# Designing a minibinder for the acetolactate synthase small subunit

The target is the acetolactate synthase small subunit from Chloroflexota.

Target sequence: MVGMLVENYPGVLSQVIRLFSRKGYNIQSVAVDTTDNPDITRITIITYGDEMAAQFILRQLHKQVAVIAAKLLDRSSCVQRGLVMVKLASDTKEKRDEIIQVVNIFRGQIVDINQECLTVSITGDLEKIEAFIKLAEHFGILEIVQSGIVALDRGKTTIFDNN

Starting binder sequence: GIRLIHLDKKNELLAIVTDDDTAFIFDVSGEKITLLKETKLKNPTSIRSDKKRGEIVIKTEDGEFAFDKNGSN

Co-folded model of the target and the binder:
């Protein structure tokens, strides 16, 4: 998991993403938004590559003029969160009640409901989201969307601190 | 759909059997939820808690299968 701060100008996201594509790394998740400073963008990228691949990408990121800071975010030392919304087929009261029961155990929310389907929202780390998606495949997924994963180091450590 | 569901609050385990006989075992401790096991069983018929061993037990055609926080026994 790679975290970075970049200058917020047109084409900066494309420059960052192209670096991953040129090296053949498949991106699992991208989360992008401004910080409290509108001129600075936080990017969080999860790849399927190993730690050696991540270290190489980190070195290439530090060579980019637009990159203010970049580091590997260790899952053991970070808090991470994402959001998934899943639209589920539900044509009976019994099926709706079962889905609602599971969503409550996962501490999620029902964000839309009708006689034929319901839409649920789950927030959590990658493991919780993946666990819910695997289960939801057995309910009948009509549509799914994810925000991507954001992460921060625990405690007072920031992205400006070294690994 | 779901065919069987059992929440063991004391041991913080959740077991779900879907209509295709797939069993899911989750760790539901604290704010985290993690999938411990996903496995297909032969005609699972019931889920219960074994409070002495801290396990969830699923009764199937092939006998009983026990699961704890470390996964299957």
């Amino acid at each position: 998991m790679v975290g970075m701060l970049v200058e917020n100008y047109p084409g900066v996201l494309s420059q960052v993403i192209r670096l991953f594509s040129r090296k053949g790394y498949n991106i699992q998740s991208v989360a992008v938004d401004t910080t409290d400073n509108p001129d600075i963008t936080r990017i969080t990228i999860i790849t399927y590559g190993d730690e050696m691949a991540a270290q190489f990408i980190l070195r290439q990121l530090h060579k980019q003029v637009a990159v203010i800071a970049a580091k590997l975010l260790d899952r053991s030392s970070c808090v991470q969160r994402g959001l998934v919304m899943v639209k589920l087929a539900s044509d009976t009261k019994e099926k709706r009640d079962e889905i609602i029961q599971v969503v409550n155990i996962f501490r999620g929310q029902i964000v839309d409901i009708n006689q034929e389907c319901l839409t649920v929202s789950i927030t959590g780390d990658l493991e919780k989201i993946e666990a819910f998606i695997k289960l939801a495949e057995h309910f009948g997924i009509l549509e799914i969307v994810q925000s991507g994963i954001v992460a921060l180091d625990r405690g007072k450590t920031t992205i400006f601190d070294n690994n | 759909g779901i065919r069987l569901i059992h929440l063991d609050k004391k041991n913080e385990l959740l077991a779900i059997v879907t209509d295709d006989d797939t069993a899911f075992i989750f760790d539901v401790s604290g704010e985290k939820i993690t999938l411990l096991k996903e496995t297909k069983l032969k005609n699972p018929t019931s889920i219960r808690s074994d409070k002495k061993r801290g396990e969830i037990v699923i009764k199937t055609e092939d006998g009983e299968f026990a699961f704890d926080k470390n996964g299957s026994n």

Every structure and outcome here is a computer prediction, with no laboratory measurement behind it.

## Around target Ile105 and Asp125

Where does p.Leu14Lys stand against the starting binder in predicted binding? Far behind. Leu14, on the binder's second strand, packs against Ile105 in a target helix. With lysine there, the complex cannot be modelled with confidence. A charged side chain is probably a poor partner for this hydrophobic spot, so the leucine stays.

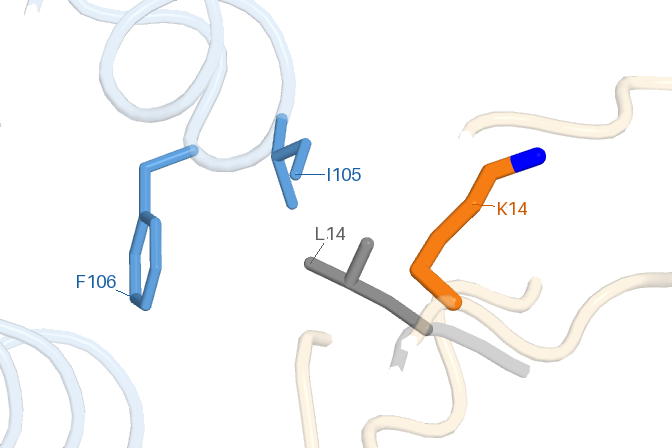
The p.Leu14Lys site near target Ile105 and Phe106, with the old side chain gray, the new one orange and target residues blue. Here and below, any dashes link polar atoms that lie close in one sampled model; the text counts only contacts that most of the models share.

Can p.Leu7Val/p.Lys32Asp/p.Glu38Asp be expected to help engage the target? No, it is predicted to be detrimental. In the starting binder, Leu7 on the first strand touches target Ile105. On the fourth strand, Lys32 forms a salt bridge with target Asp125, and Glu38 grazes target Lys134 and His138. The variant has no reliable pose. An aspartate at 32 could repel target Asp125, but no single mutation can be blamed, and all three are dropped.

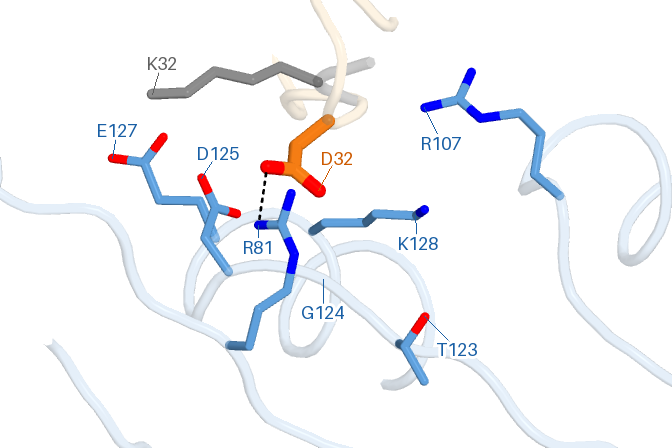
The p.Lys32Asp site, with target residues including Arg107, Asp125, Glu127 and Lys128.

## The binder's N-terminus and neighboring strands

Does p.Ile2Arg strengthen predicted binding? Yes, it does, and this becomes the best design so far. Ile2, in the binder's opening loop, packs against target Glu98 and Phe139 and makes a backbone hydrogen bond to Glu98. Arg2 holds no steady contact. Instead, binder Arg3 now lies against target Glu98 and the like-charged Lys95, while binder Gly1 and Thr18 lose hydrogen bonds to target His138. The loop appears to rearrange, but the contacts do not explain the gain.

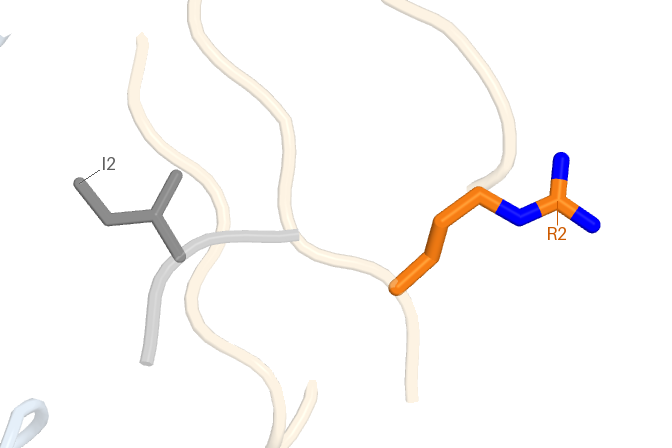
The p.Ile2Arg site, with the old binder laid onto the new pose and no target residue near enough to draw.

Assume p.Arg3Ile/p.Ile33Leu is added. Is binding predicted to drop? Yes, it is, so neither mutation is kept. Binder Ile3 gives up the arginine's salt bridge with target Glu98 for a backbone hydrogen bond to it, and packs against Glu98 and Phe139. On the binder's fourth strand, Leu33 touches target Phe106 and Lys128 just as isoleucine does. Binder Leu7 also loses target Ile105, and binder Glu31 its salt bridge with target Arg81. These scattered losses may matter, though either mutation could cause them.

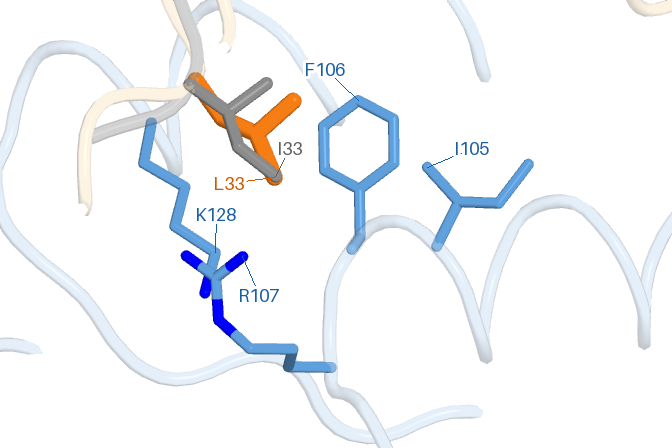
The p.Ile33Leu site beside target Ile105, Phe106, Arg107 and Lys128.

How does p.Ile5Val/p.Phe24Leu/p.Lys32Arg compare with the best design so far? It is predicted to fall behind and is set aside. Each position keeps its target partners: Val5 on the binder's first strand touches Glu98 and Gln101, Leu24 on the third touches Leu135 and His138, and Arg32 pairs with Asp125. Binder Glu38 gains a salt bridge with target Lys134, while binder Asp20 loses its hydrogen bond to target His138. Shrinking two hydrophobic side chains at once may loosen the fit, but the contacts show no clear cause.

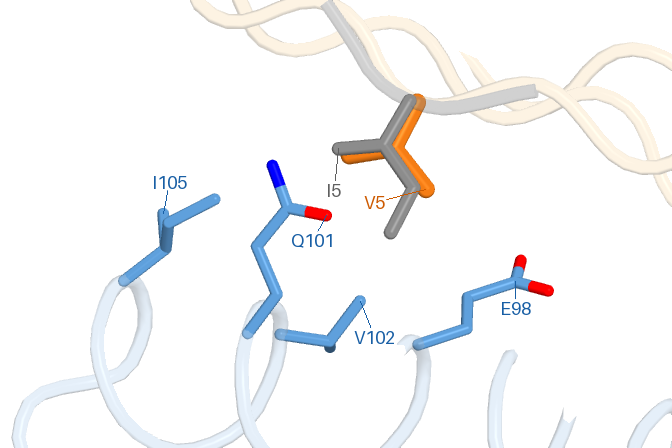
The p.Ile5Val site facing target Glu98, Gln101, Val102 and Ile105.

## Target Ile105 and the helix bearing Lys134

Can p.Leu7His/p.Glu38Asp be regarded as beneficial? Yes, it is predicted to improve binding, and both mutations join p.Ile2Arg in the best design so far. Binder His7 still packs against target Ile105. The shorter Asp38 trades a hydrogen bond to target His138 for a salt bridge with target Lys134. Binder Phe24 also gains contact with that lysine, and binder Val28 with target Ile105. The charge pairing and added packing could both help, though the credit cannot be divided. The earlier losing design with p.Glu38Asp shows how much accompanying mutations can matter.

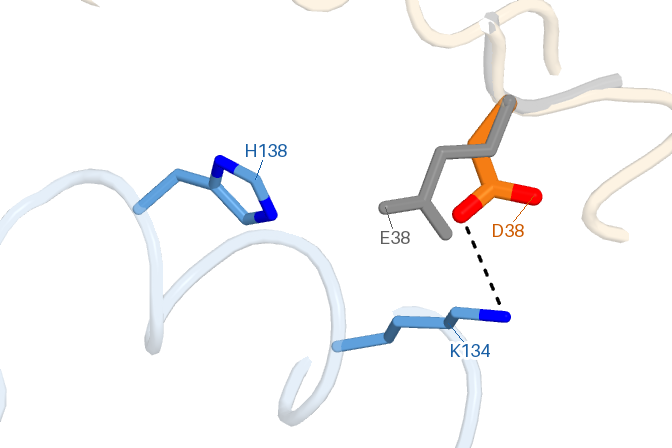
The p.Glu38Asp site near target Lys134 and His138.

Does p.Arg3Leu/p.Leu14Asp/p.Ile33Val tighten binding in the model? No, predicted binding gets much weaker, and the design is discarded. The binder shifts on the target. Its Leu3 loses the salt bridge with target Glu98 and packs against Glu98, Leu135, His138 and Phe139. Its Asp14 leaves target Ile105 for a salt bridge with Arg107, and its Val33 exchanges target Phe106 for Ala131. Given the lysine result, a charge at binder position 14 is a reasonable suspect, although it is not isolated here.

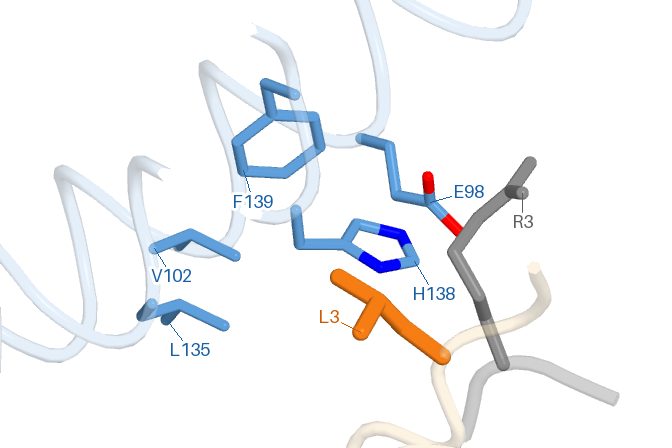
The p.Arg3Leu site near target Glu98, Leu135, His138 and Phe139, with the old binder laid onto the new pose.

## The third strand and target Leu135

Suppose p.Phe24Tyr is introduced. Is binding expected to fall? Yes, steeply. Binder Phe24 rests against target Lys134, Leu135 and His138. Tyrosine adds a hydrogen bond to His138 but loses Leu135, and binder Asp20 and Thr22 both lose their contacts with that histidine. The hydroxyl seems to cost more in hydrophobic packing and neighboring contacts than its hydrogen bond returns, so the mutation is not kept.

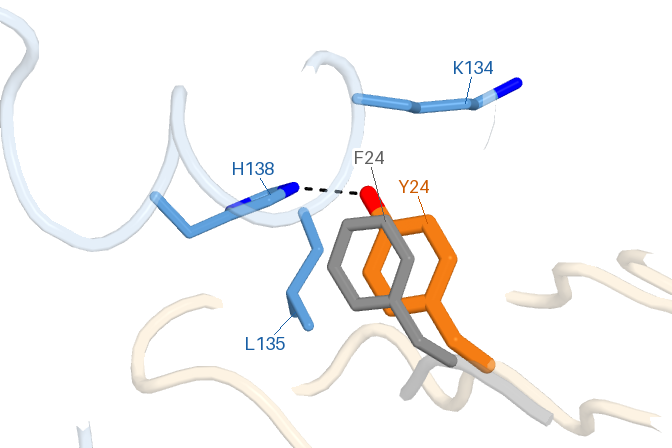
The p.Phe24Tyr site against target Lys134, Leu135 and His138.

Where does p.Phe24Trp rank beside the best design so far? Far behind in predicted binding, and it too is dropped. Tryptophan touches the same three target residues as phenylalanine. Around it, however, binder Ile16 loses target Leu135, binder Thr18 loses target His138, and binder Ile5 loses target Glu98. The larger ring may prop the surfaces apart. Together with tyrosine, it suggests little room for anything bigger than phenylalanine.

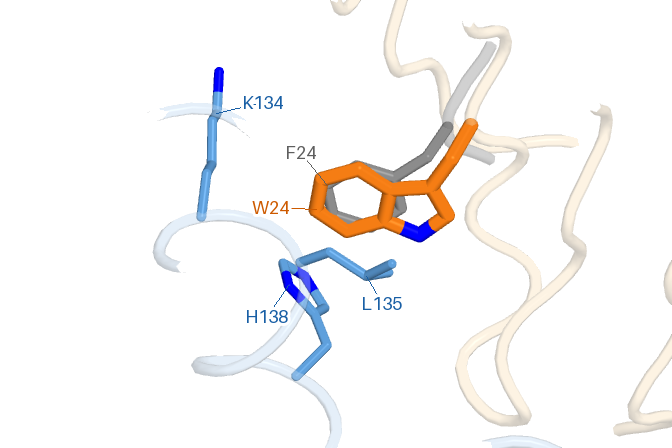
The p.Phe24Trp site against target Lys134, Leu135 and His138.

Is p.Phe26Tyr predicted to benefit the interaction? No, it is detrimental, and phenylalanine stays. Phe26, on the binder's third strand, spans target Phe106, Ala131 and Leu135, a nonpolar patch drawn from two helices. Tyrosine retains only Phe106. Binder Val28 also loses target Ile105, and binder Leu35 loses target Lys134. The patch probably offers a hydroxyl neither space nor a hydrogen-bonding partner.

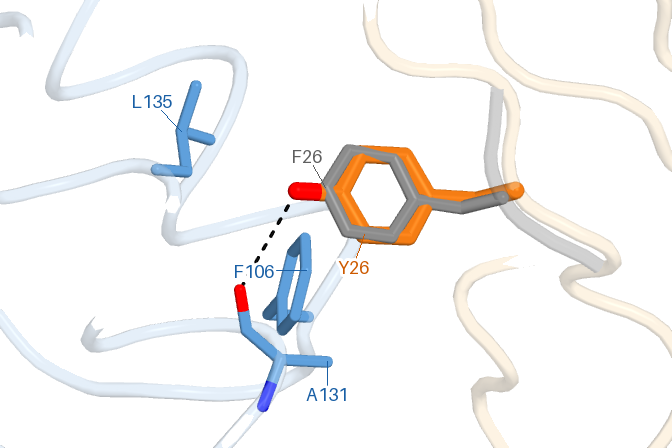
The p.Phe26Tyr site among target Phe106, Ala131 and Leu135.

Does the pair p.Phe26Tyr/p.Glu31Asp strengthen binding? No, it is predicted to be weaker than in the best design so far, which stands. Binder Tyr26 again touches only target Phe106. In the nearby binder loop, Asp31 forms a salt bridge with target Arg107, where glutamate pairs with Arg81. Swapping one arginine partner for another apparently does not make up for the lost hydrophobic packing.

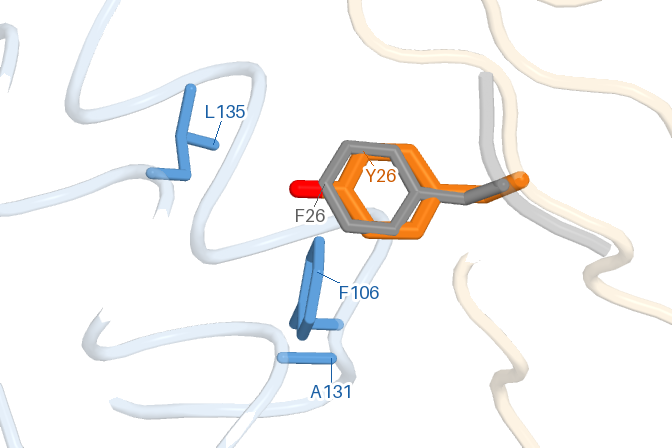
The p.Phe26Tyr site in the double mutant, with target Phe106, Ala131 and Leu135.

## The loop at target Arg107 and the surface near Glu98

Assume p.Phe24Trp/p.Gly30Glu/p.Thr34His is made. Is binding predicted to decline? Yes, sharply, and none of it is carried forward. In the binder's loop, Glu30 keeps glycine's backbone hydrogen bond to target Arg107 and adds packing against it. Binder His34 only brushes target Glu127 and Ala131, whereas threonine sits against Glu127. Binder Trp24 keeps the position's three partners, but binder Arg3 and Ile5 lose packing against target Glu98. Since the tryptophan alone causes a large predicted drop, it is the likeliest cause here.

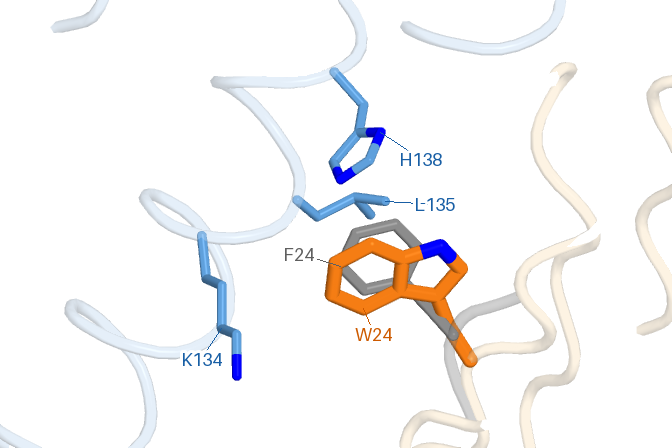
The p.Phe24Trp site in the triple mutant, with target Lys134, Leu135 and His138.

Where does p.Arg3Phe/p.Phe24Leu/p.Gly30Asp stand in predicted binding? Ahead, and all three mutations enter the best design so far. Binder Phe3 gives up the salt bridge with target Glu98, makes a backbone hydrogen bond to it, and packs against target His138 and Phe139. Binder Leu24 touches only target Leu135. Binder Asp30 keeps the backbone hydrogen bond to target Arg107, and binder Ser29 adds another, although binder Glu31 loses its salt bridge with target Arg81. The new ring may take over at target His138 as position 24 shrinks. That could explain why Leu24 fares better here than in its earlier combination, but no mutation is tested alone.

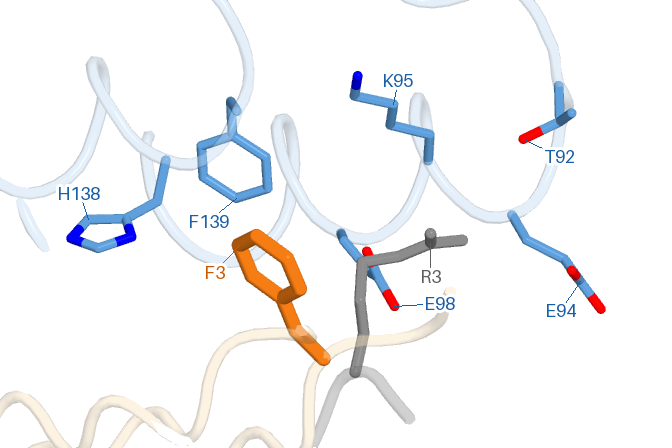
The p.Arg3Phe site, with target residues including Lys95, Glu98, His138 and Phe139.

Can p.Arg2His/p.Leu14Val/p.Asp30Phe be counted as helpful? No, it is predicted to harm binding and is not kept. Binder Arg2 by now packs against target Glu94, which histidine scarcely reaches. Binder Val14 still touches target Ile105, and binder Phe30 keeps the backbone hydrogen bond to target Arg107. Yet binder His7 and Val28 both lose target Ile105, and binder Ser29 loses its hydrogen bond. Thinner packing around that isoleucine may explain the drop, whichever mutation is responsible.

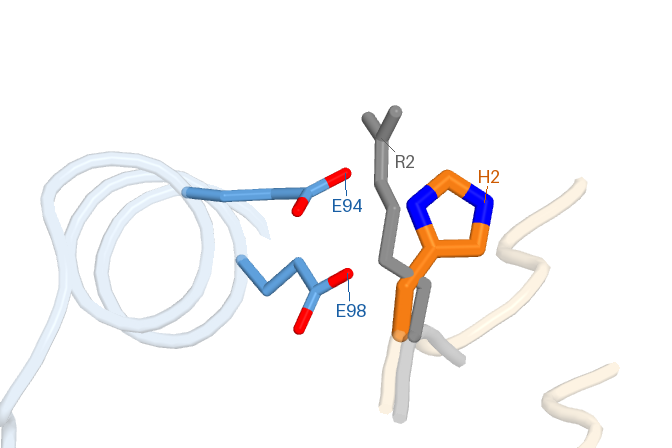
The p.Arg2His site near target Glu94 and Glu98.

## Binder positions 17 and 51

Does p.Val17Ile/p.Lys51Glu give stronger binding? No, predicted binding stays about the same, and the design is not adopted. Binder positions 17, on the second strand, and 51, in a loop, make no steady target contact before or after. That is probably why even a charge reversal has so little effect.

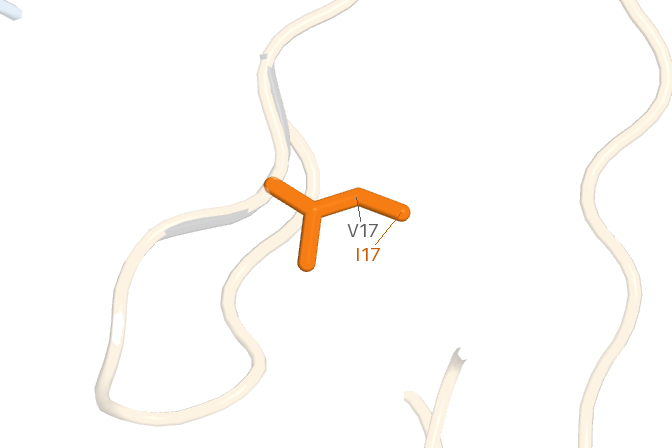
The p.Val17Ile site in the double mutant, with no target residue near enough to draw.

Suppose p.Val17Ile is made alone. Is binding predicted to drop? No, it stays roughly level, and valine is retained. The extra carbon brings no steady contact with the target. This also argues against two opposing effects cancelling in the preceding pair.

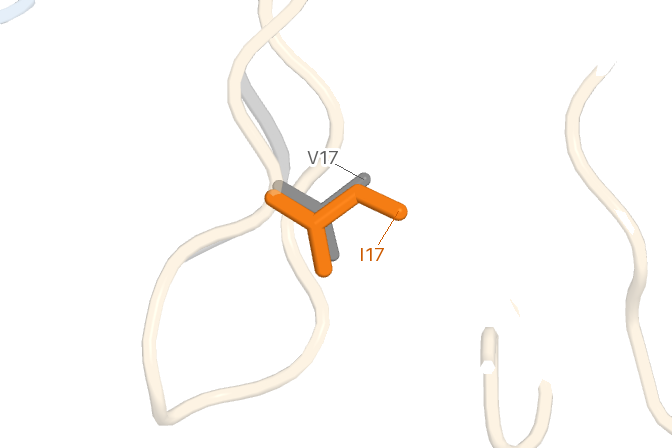
The p.Val17Ile site on its own, with no target residue near enough to draw.

## What the target wants from a binder

The best design overall is p.Ile2Arg/p.Arg3Phe/p.Leu7His/p.Phe24Leu/p.Gly30Asp/p.Glu38Asp. It is predicted to bind far better than the starting binder, with a confidently modelled interface.

Final binder sequence: GRFLIHHDKKNELLAIVTDDDTALIFDVSDEKITLLKDTKLKNPTSIRSDKKRGEIVIKTEDGEFAFDKNGSN

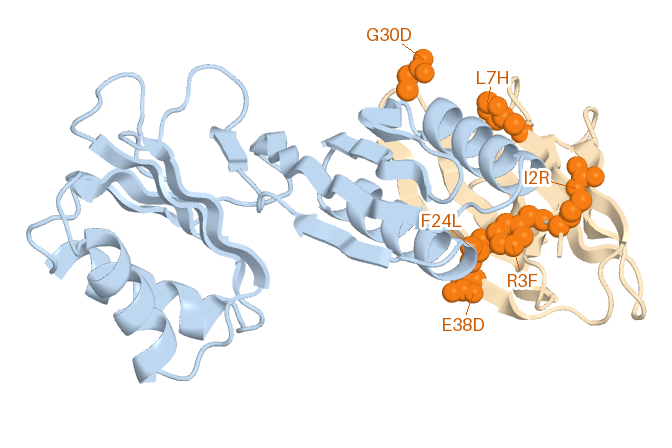
The final complex, with the target pale blue, the binder pale orange and side chains that differ from the start as orange spheres.

The predictions favor closely fitted, mostly nonpolar side chains across two target helices. Binder Phe26 covers target Phe106, Ala131 and Leu135, supported by Ile16, Leu24, Ile33 and Leu35. Binder Leu14, Val28 and His7 surround target Ile105, while binder Ile5 lies against target Glu98 and Gln101.

At the edges, they favor arginine at binder position 2. Within combinations, they also favor an aromatic ring at 3 against target His138 and Phe139, and an aspartate at 38 opposite target Lys134. Binder positions 29 and 30 hold target Arg107 through backbone hydrogen bonds.

They disfavor a charge at binder position 14, tyrosine or tryptophan at 24, and tyrosine at 26. Against this target, a new hydrogen bond or salt bridge appears to be a poor trade when it costs hydrophobic packing.